# Mutating a nanobody against Symbiodinium glucoamylase

Target, glucoamylase from Symbiodinium (possibly a single domain): MAGAGQLQTTPGQQGQKDRRRPDREKYREAAANRQVRLHEAAWDECIRRELAAAEAARAQKVAAGRGDSYEFSVQYATSFGQELYMVGSCEELGSWTLSRKVHMAWTDGNIWRAKLKIPLERGVIEYKYIVAQEDNCQWESGYNHRVECCTGGATLADSWGQG

Starting nanobody, numbered sequentially along the chain: QVQLQESGGGVVGPGGSLRLACAFSGRGFSDYSMAWFRQTPGEERDFVAAIGPLLGTISYGDFVEGRFTITRDNAKNTVNLQMNFLKPEDTADYYCAARLVTRDYVGEIYWGQGTQVTVSS

Predicted complex (target, then binder):
Amino acid sequence: MAGAGQLQTTPGQQGQKDRRRPDREKYREAAANRQVRLHEAAWDECIRRELAAAEAARAQKVAAGRGDSYEFSVQYATSFGQELYMVGSCEELGSWTLSRKVHMAWTDGNIWRAKLKIPLERGVIEYKYIVAQEDNCQWESGYNHRVECCTGGATLADSWGQG
Amino acid sequence: QVQLQESGGGVVGPGGSLRLACAFSGRGFSDYSMAWFRQTPGEERDFVAAIGPLLGTISYGDFVEGRFTITRDNAKNTVNLQMNFLKPEDTADYYCAARLVTRDYVGEIYWGQGTQVTVSS
């Protein structure tokens, strides 16, 4: 049985578990769209659950985190499927690690926002914005943005590429 | 390039145990969701178990009924499936699968070659 790189889409048995719905052939045709294969549905749900739990844990850490509140914003018009993220020097910004990048929220006017609590003892933090789509990441060019932590935090309106 | 190599299959009697291993070759194993599937001739692949990269979230197929345990070892780039209380119905080819999962991306599936498990008296 060859498994690597080949999709295993055979219509399944009828009536056993929910994955045997009458429209399996329609799902097979959509299998090039990686989210609709019937025999992979349980794995997709496991991935969805983990992503949701990781987002919830991150939001809870931010809400319960020590330090002062920092709101970051940057105006950037993305193409369909692109999202903005931050990565930076402190733990709260992922310690320059792409897998720990901070997801930003899009708001009207193509303004992307993120809010974090950062302890005063971080001192000076540096960070960059990242545009990501699927497994492609494009780092903001130029120098790192740089902020000195202060009591009371800050609201930071940044310009892309103007660190 | 991601490559997967299963091992540990074999023949056991009913009620016996086997431990499957999957060796992952490639970069970034710690960012992959790992899964086991099984297949009998003429049927679709059945989901057996999965374990995520971010929090280690685990799921099992309903037929597992608490008998199997999936684990991963990021230092050794392996995922294992401990199978206990095996039944003749567990006879199948077992496939390891890997899928890149990051906060913002879920990748394509890589499949292993499979390892045969046979449960017979």

All structures and binding changes described here were predicted by a computational model, and none was measured.

1. R103G left the predicted stability of the complex essentially unchanged. In the nanobody's CDR3, Arg103 had formed a salt bridge with target Glu55 and lain against target His103 and the like-charged Arg58. Glycine gave up these contacts, and the repositioned loop made a backbone hydrogen bond to target Trp96. Losing an attraction and a repulsion together may have evened out. The starting design remained the current lead.

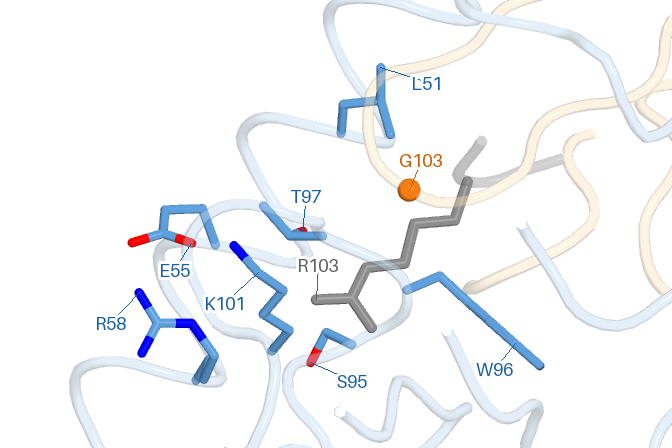
R103G near target Glu55, Arg58 and Trp96, with the old side chain gray, the new residue orange and target residues blue. These views use one predicted model apiece and draw its polar contacts as dashes; the discussion ignores those that don't recur across predictions.

2. The T57S mutant's modelled grip was about as tight as before. Thr57, in CDR2, had rested against target Cys46 and Glu50, hydrogen-bonding to the latter through its backbone. Serine, smaller by a methyl group, lost Cys46 but kept both interactions with Glu50, suggesting that the methyl contributed little. Threonine was retained.

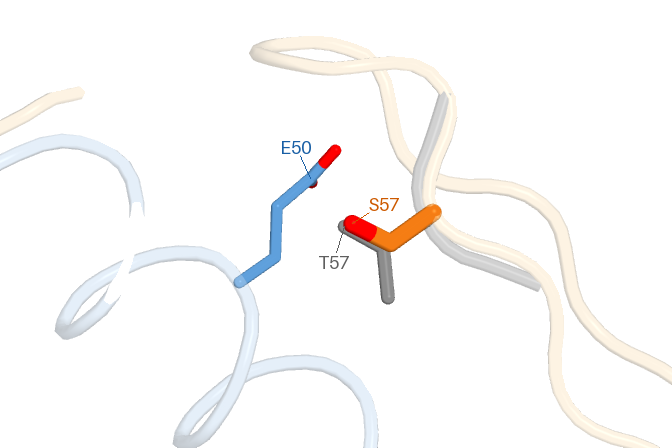
T57S beside target Glu50, with the old binder superimposed on the new pose.

3. Predicted affinity after A98V stood level with that of the current lead. Alanine and valine at this CDR3 position both merely grazed target Trp43, so the added hydrophobic bulk apparently found little to cover. The mutation was not kept.

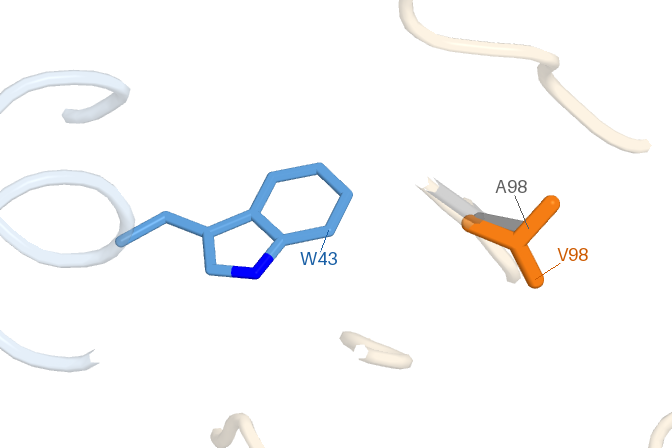
A98V beside target Trp43, with the old binder superimposed on the new pose.

4. Introduced into this binder, R103E was a neutral change for computed binding. Reversing the charge replaced the salt bridge to target Glu55 with one to target Arg58. Because these opposite charges sat a helical turn apart, either side chain could find a partner, which may explain the tie. Arg103 stayed.

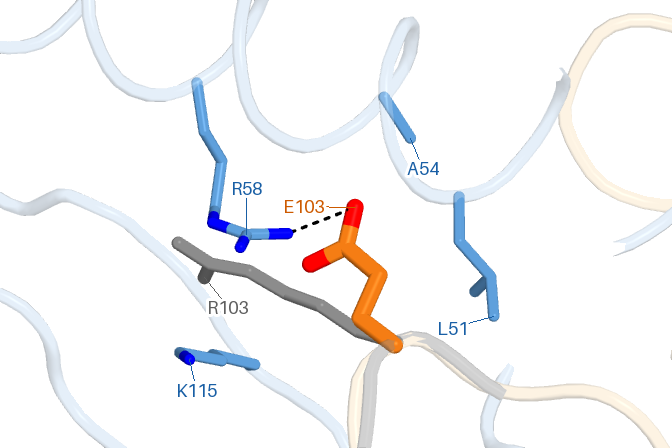
R103E near target Leu51, Ala54 and Arg58, with the old binder superimposed on the new pose.

5. Taken on its own, R103I appeared binding-neutral in the model and was set aside. Isoleucine formed no salt bridge and only brushed target Leu51, Ala54, Glu55 and Arg58. Together with the glycine and glutamate mutants, this suggested that the interface, as it then stood, depended little on the side chain at nanobody position 103.

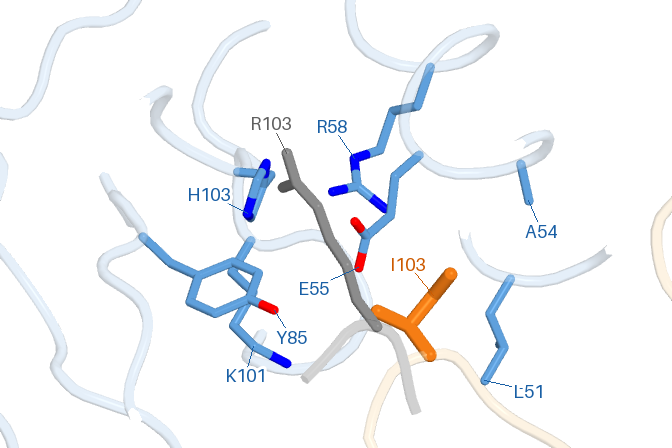
R103I among target Leu51, Ala54, Glu55 and Arg58.

6. I58F left the modelled complex about as stable as before. Ile58, in CDR2, had made only glancing contact with target Cys46 and Arg49. Phe58 gained a hydrogen bond to Arg49, but through its backbone rather than its ring, while nanobody Leu55 lost its packing against target Glu50. The exchange seemed to bring no net benefit, and isoleucine was kept.

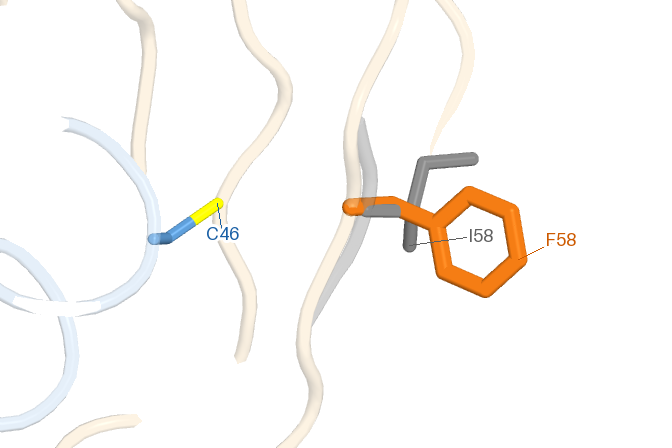
I58F beside target Cys46, with the old binder superimposed on the new pose.

7. The G52R and E108I double mutant's predicted grip was looser than before, and both mutations were dropped. Gly52 of CDR2 had lain just within reach of target Glu50, while Glu108 of CDR3 had no consistent partner. The mutant could not be placed reliably on the target. Arginine may have crowded CDR2 where it met Glu50, but neither mutation was tested alone.

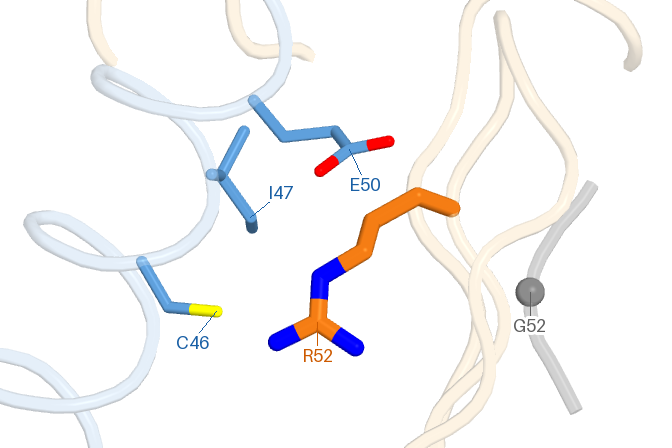
G52R near target Cys46, Ile47 and Glu50.

8. Computed affinity after S59D stood roughly level with that of the current lead. Ser59, in CDR2, had touched target Cys46 and hydrogen-bonded to target Arg49. Aspartate preserved the first contact and turned the second into a salt bridge. The cost of stripping water from charged groups may have offset their attraction. The mutation was not adopted.

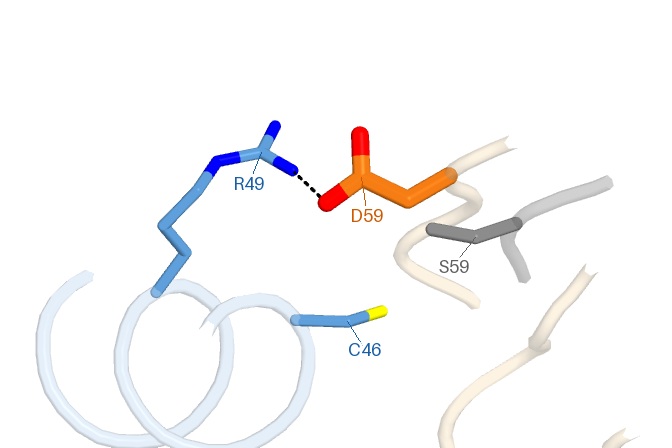
S59D beside target Cys46 and Arg49.

9. Introduced together, D31Y and A97F were a setback for predicted binding and were discarded. Asp31 of CDR1 had made no lasting target contact, whereas Ala97 of CDR3 had sat against target Trp43. No dependable binding geometry emerged for the mutant. Phenylalanine plausibly took up space needed by the tryptophan ring, although an effect of D31Y could not be excluded.

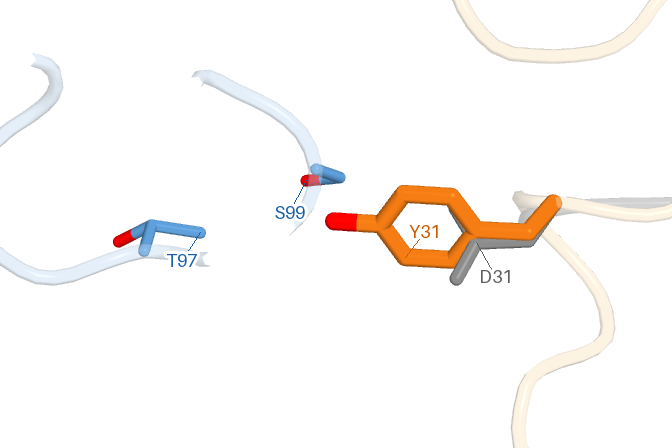
D31Y near target Thr97 and Ser99, with the mutant superimposed on the earlier design's pose.

10. Taken on its own, I109V appeared neutral for modelled binding. Ile109, in CDR3, had contacted target Glu40 and Trp43. The shorter valine held only Trp43, and as the nanobody resettled, its Asp31 gained a hydrogen bond to target Ser99. The Glu40 contact thus seemed dispensable or easily compensated. Isoleucine remained.

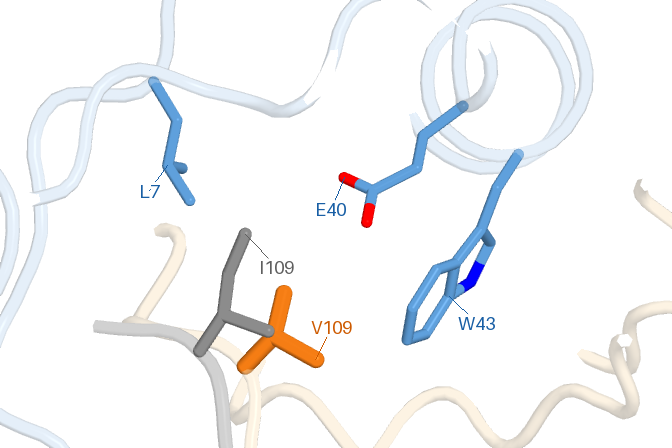
I109V near target Leu7, Glu40 and Trp43.

11. L55Y with V101Q was predicted to destabilize the complex, and the pair was rejected. Leu55 of CDR2 had lain against target Glu50 and Ala53, with a backbone hydrogen bond to Glu50. Val101 of CDR3 had covered target Ile47 and Leu51. The mutant's placement was too uncertain to assign contacts. A polar glutamine on that hydrophobic patch, a bulky tyrosine in CDR2, or both could have been responsible.

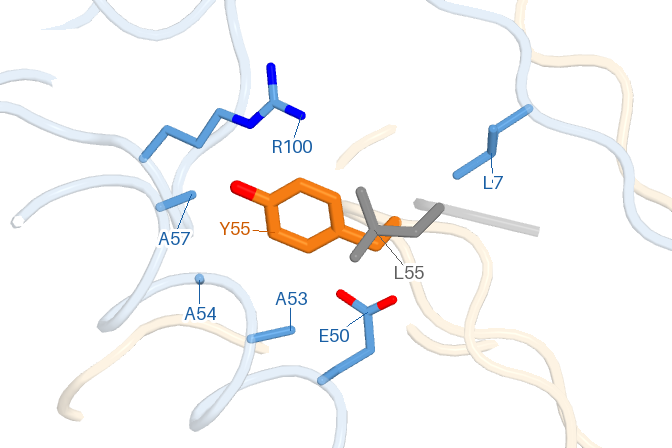
L55Y near target Glu50, Ala53, Ala54 and Ala57.

12. The T102V and V106L double mutant's computed grip was neither appreciably tighter nor looser. Within CDR3, position 102 lost its faint contact with target Leu51, and Leu106 only skimmed target Ile47, against which valine had nestled. The added hydrophobicity produced no new packing at either position, and neither mutation was carried forward.

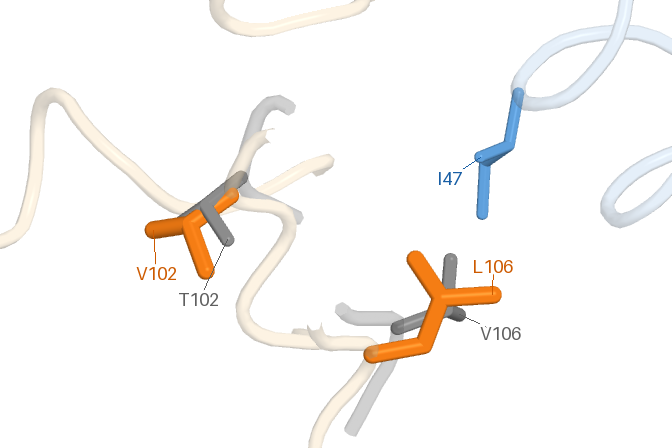
V106L and T102V with target Ile47, the old binder superimposed on the new pose.

13. Predicted affinity after S33R and Y105Q stood below that of the current lead, which was retained. Ser33 of CDR1 had hydrogen-bonded to target Trp43 and fitted against it and Ile47. Tyr105 of CDR3 had lacked a stable partner. The model gave no trustworthy arrangement for the mutant. Arginine may have been too large for the serine's niche, but its effect could not be separated from that of Y105Q.

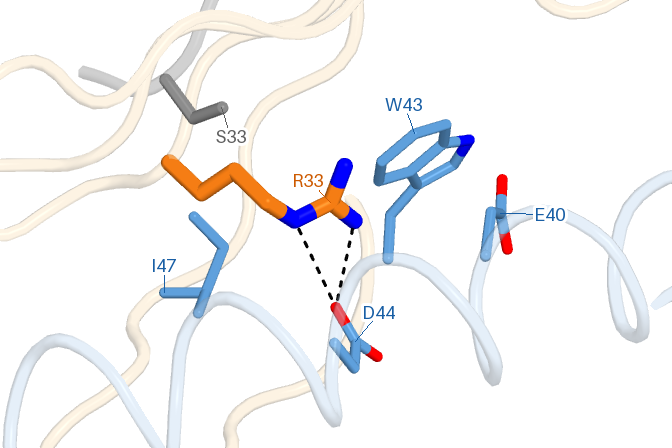
S33R among target Glu40, Trp43, Asp44 and Ile47.

14. Introduced together, G28P and P53N were an improvement for predicted binding, and this mutant became the current lead. Position 28, in CDR1, had no persistent target contact before or after. In CDR2, Pro53 had scarcely reached target Glu50, whereas Asn53 hydrogen-bonded to it through the backbone. With the altered seating, nanobody Phe47 met target His39 and nanobody Leu54 met target Leu51. Replacing Pro53 supplied a backbone NH, and introducing Pro28 may have stiffened CDR1, so either mutation could have helped.

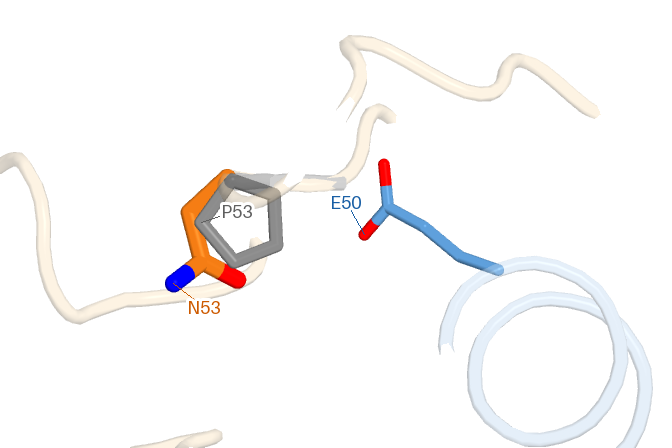
P53N beside target Glu50, with the old binder superimposed on the new pose.

15. Taken together, S59R and D104N appeared to favor binding strongly in the model, and both entered the current lead. Asp104 of CDR3 had sat near the like-charged target Glu83. Neutral asparagine instead hydrogen-bonded to Glu83 and to the backbone of target Met104 and Trp106, and settled against target Ala105, Trp106 and Trp112. In CDR2, Arg59 kept serine's contact with target Cys46 and added Ala42. The nanobody also moved, and its Arg103 gained a hydrogen bond to the backbone of target His103. Turning repulsion into hydrogen bonding was a plausible source of the large gain, though neither mutation was isolated.

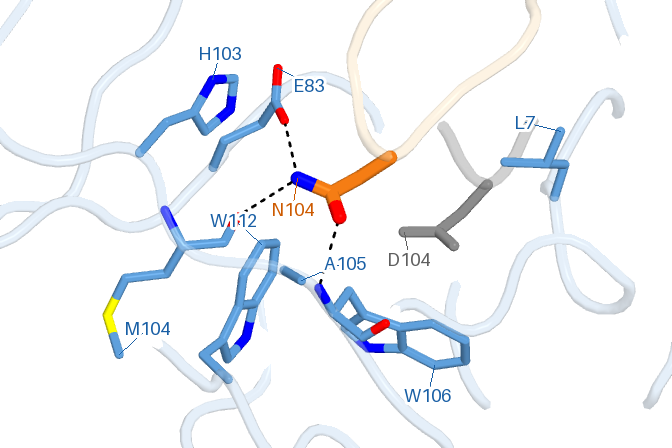
D104N among target Glu83, Met104, Ala105, Trp106 and Trp112.

16. V106I stabilized the predicted complex and joined the current lead. Val106 of CDR3 had contacted target Leu7 and Ile47, with a backbone hydrogen bond to Gln8. Isoleucine lay among target Tyr27, Ile47, Arg48 and Leu51, and its backbone paired with those of target Arg28 and Ala30. Nanobody Asn104 also gained a backbone bond to Arg28, while neighboring Tyr105 lost contacts with target Gln8 and Thr78. Isoleucine probably filled more space while preserving valine's β-branched shape. Leucine had brought no such gain, albeit alongside T102V in an earlier design.

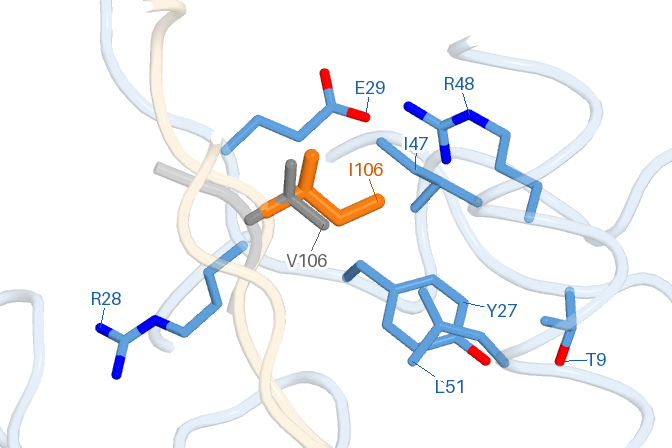
V106I among target Tyr27, Arg28, Ile47, Arg48 and Leu51.

The best design combined G28P, P53N, S59R, D104N and V106I. Its interface was modelled with confidence, and it was predicted to bind far better than the starting nanobody.

Final sequence: QVQLQESGGGVVGPGGSLRLACAFSGRPFSDYSMAWFRQTPGEERDFVAAIGNLLGTIRYGDFVEGRFTITRDNAKNTVNLQMNFLKPEDTADYYCAARLVTRNYIGEIYWGQGTQVTVSS

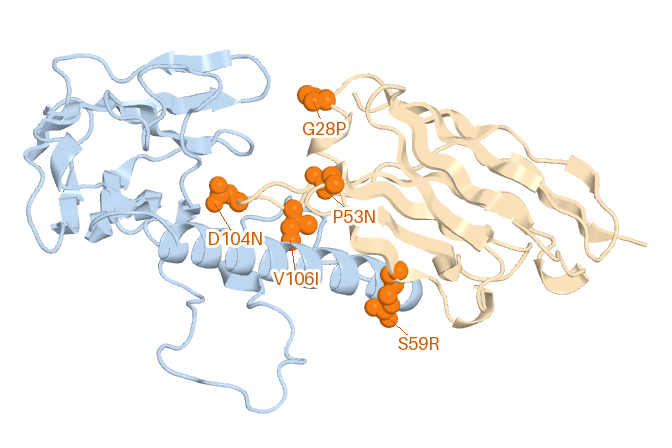
The final complex, with the target pale blue, the nanobody pale orange and the side chains that differ from the start as orange spheres.

The predictions favored a binder wrapped around the target helix from His39 to Arg58. Target Trp43 was enclosed by the nanobody's small Ser33, Ala35, Ala50 and Ala97, its hydrophobic Phe37, Phe47 and Ile109, and Arg99, which also formed a salt bridge with target Asp44. Target Glu50 took backbone hydrogen bonds from CDR2 residues 54 to 57, while target Ile47 and Leu51 suited the β-branched, hydrophobic Val101 and Ile106. Beyond the helix, the favored design placed a neutral hydrogen-bonding residue, Asn104, beside target Glu83, and the aromatic Tyr105 against target Arg28 and the loop around Phe80.

The predictions disfavored pairs of mutations that put bulky residues at nanobody positions 33, 52 or 97, or tyrosine at 55 with glutamine at 101, and they suggested avoiding a negative charge at 104. Each of these cautions rested on a double mutant. Changes at position 103, trimming at 57 or 109, and a new salt bridge from Asp59 made little predicted difference in the starting design.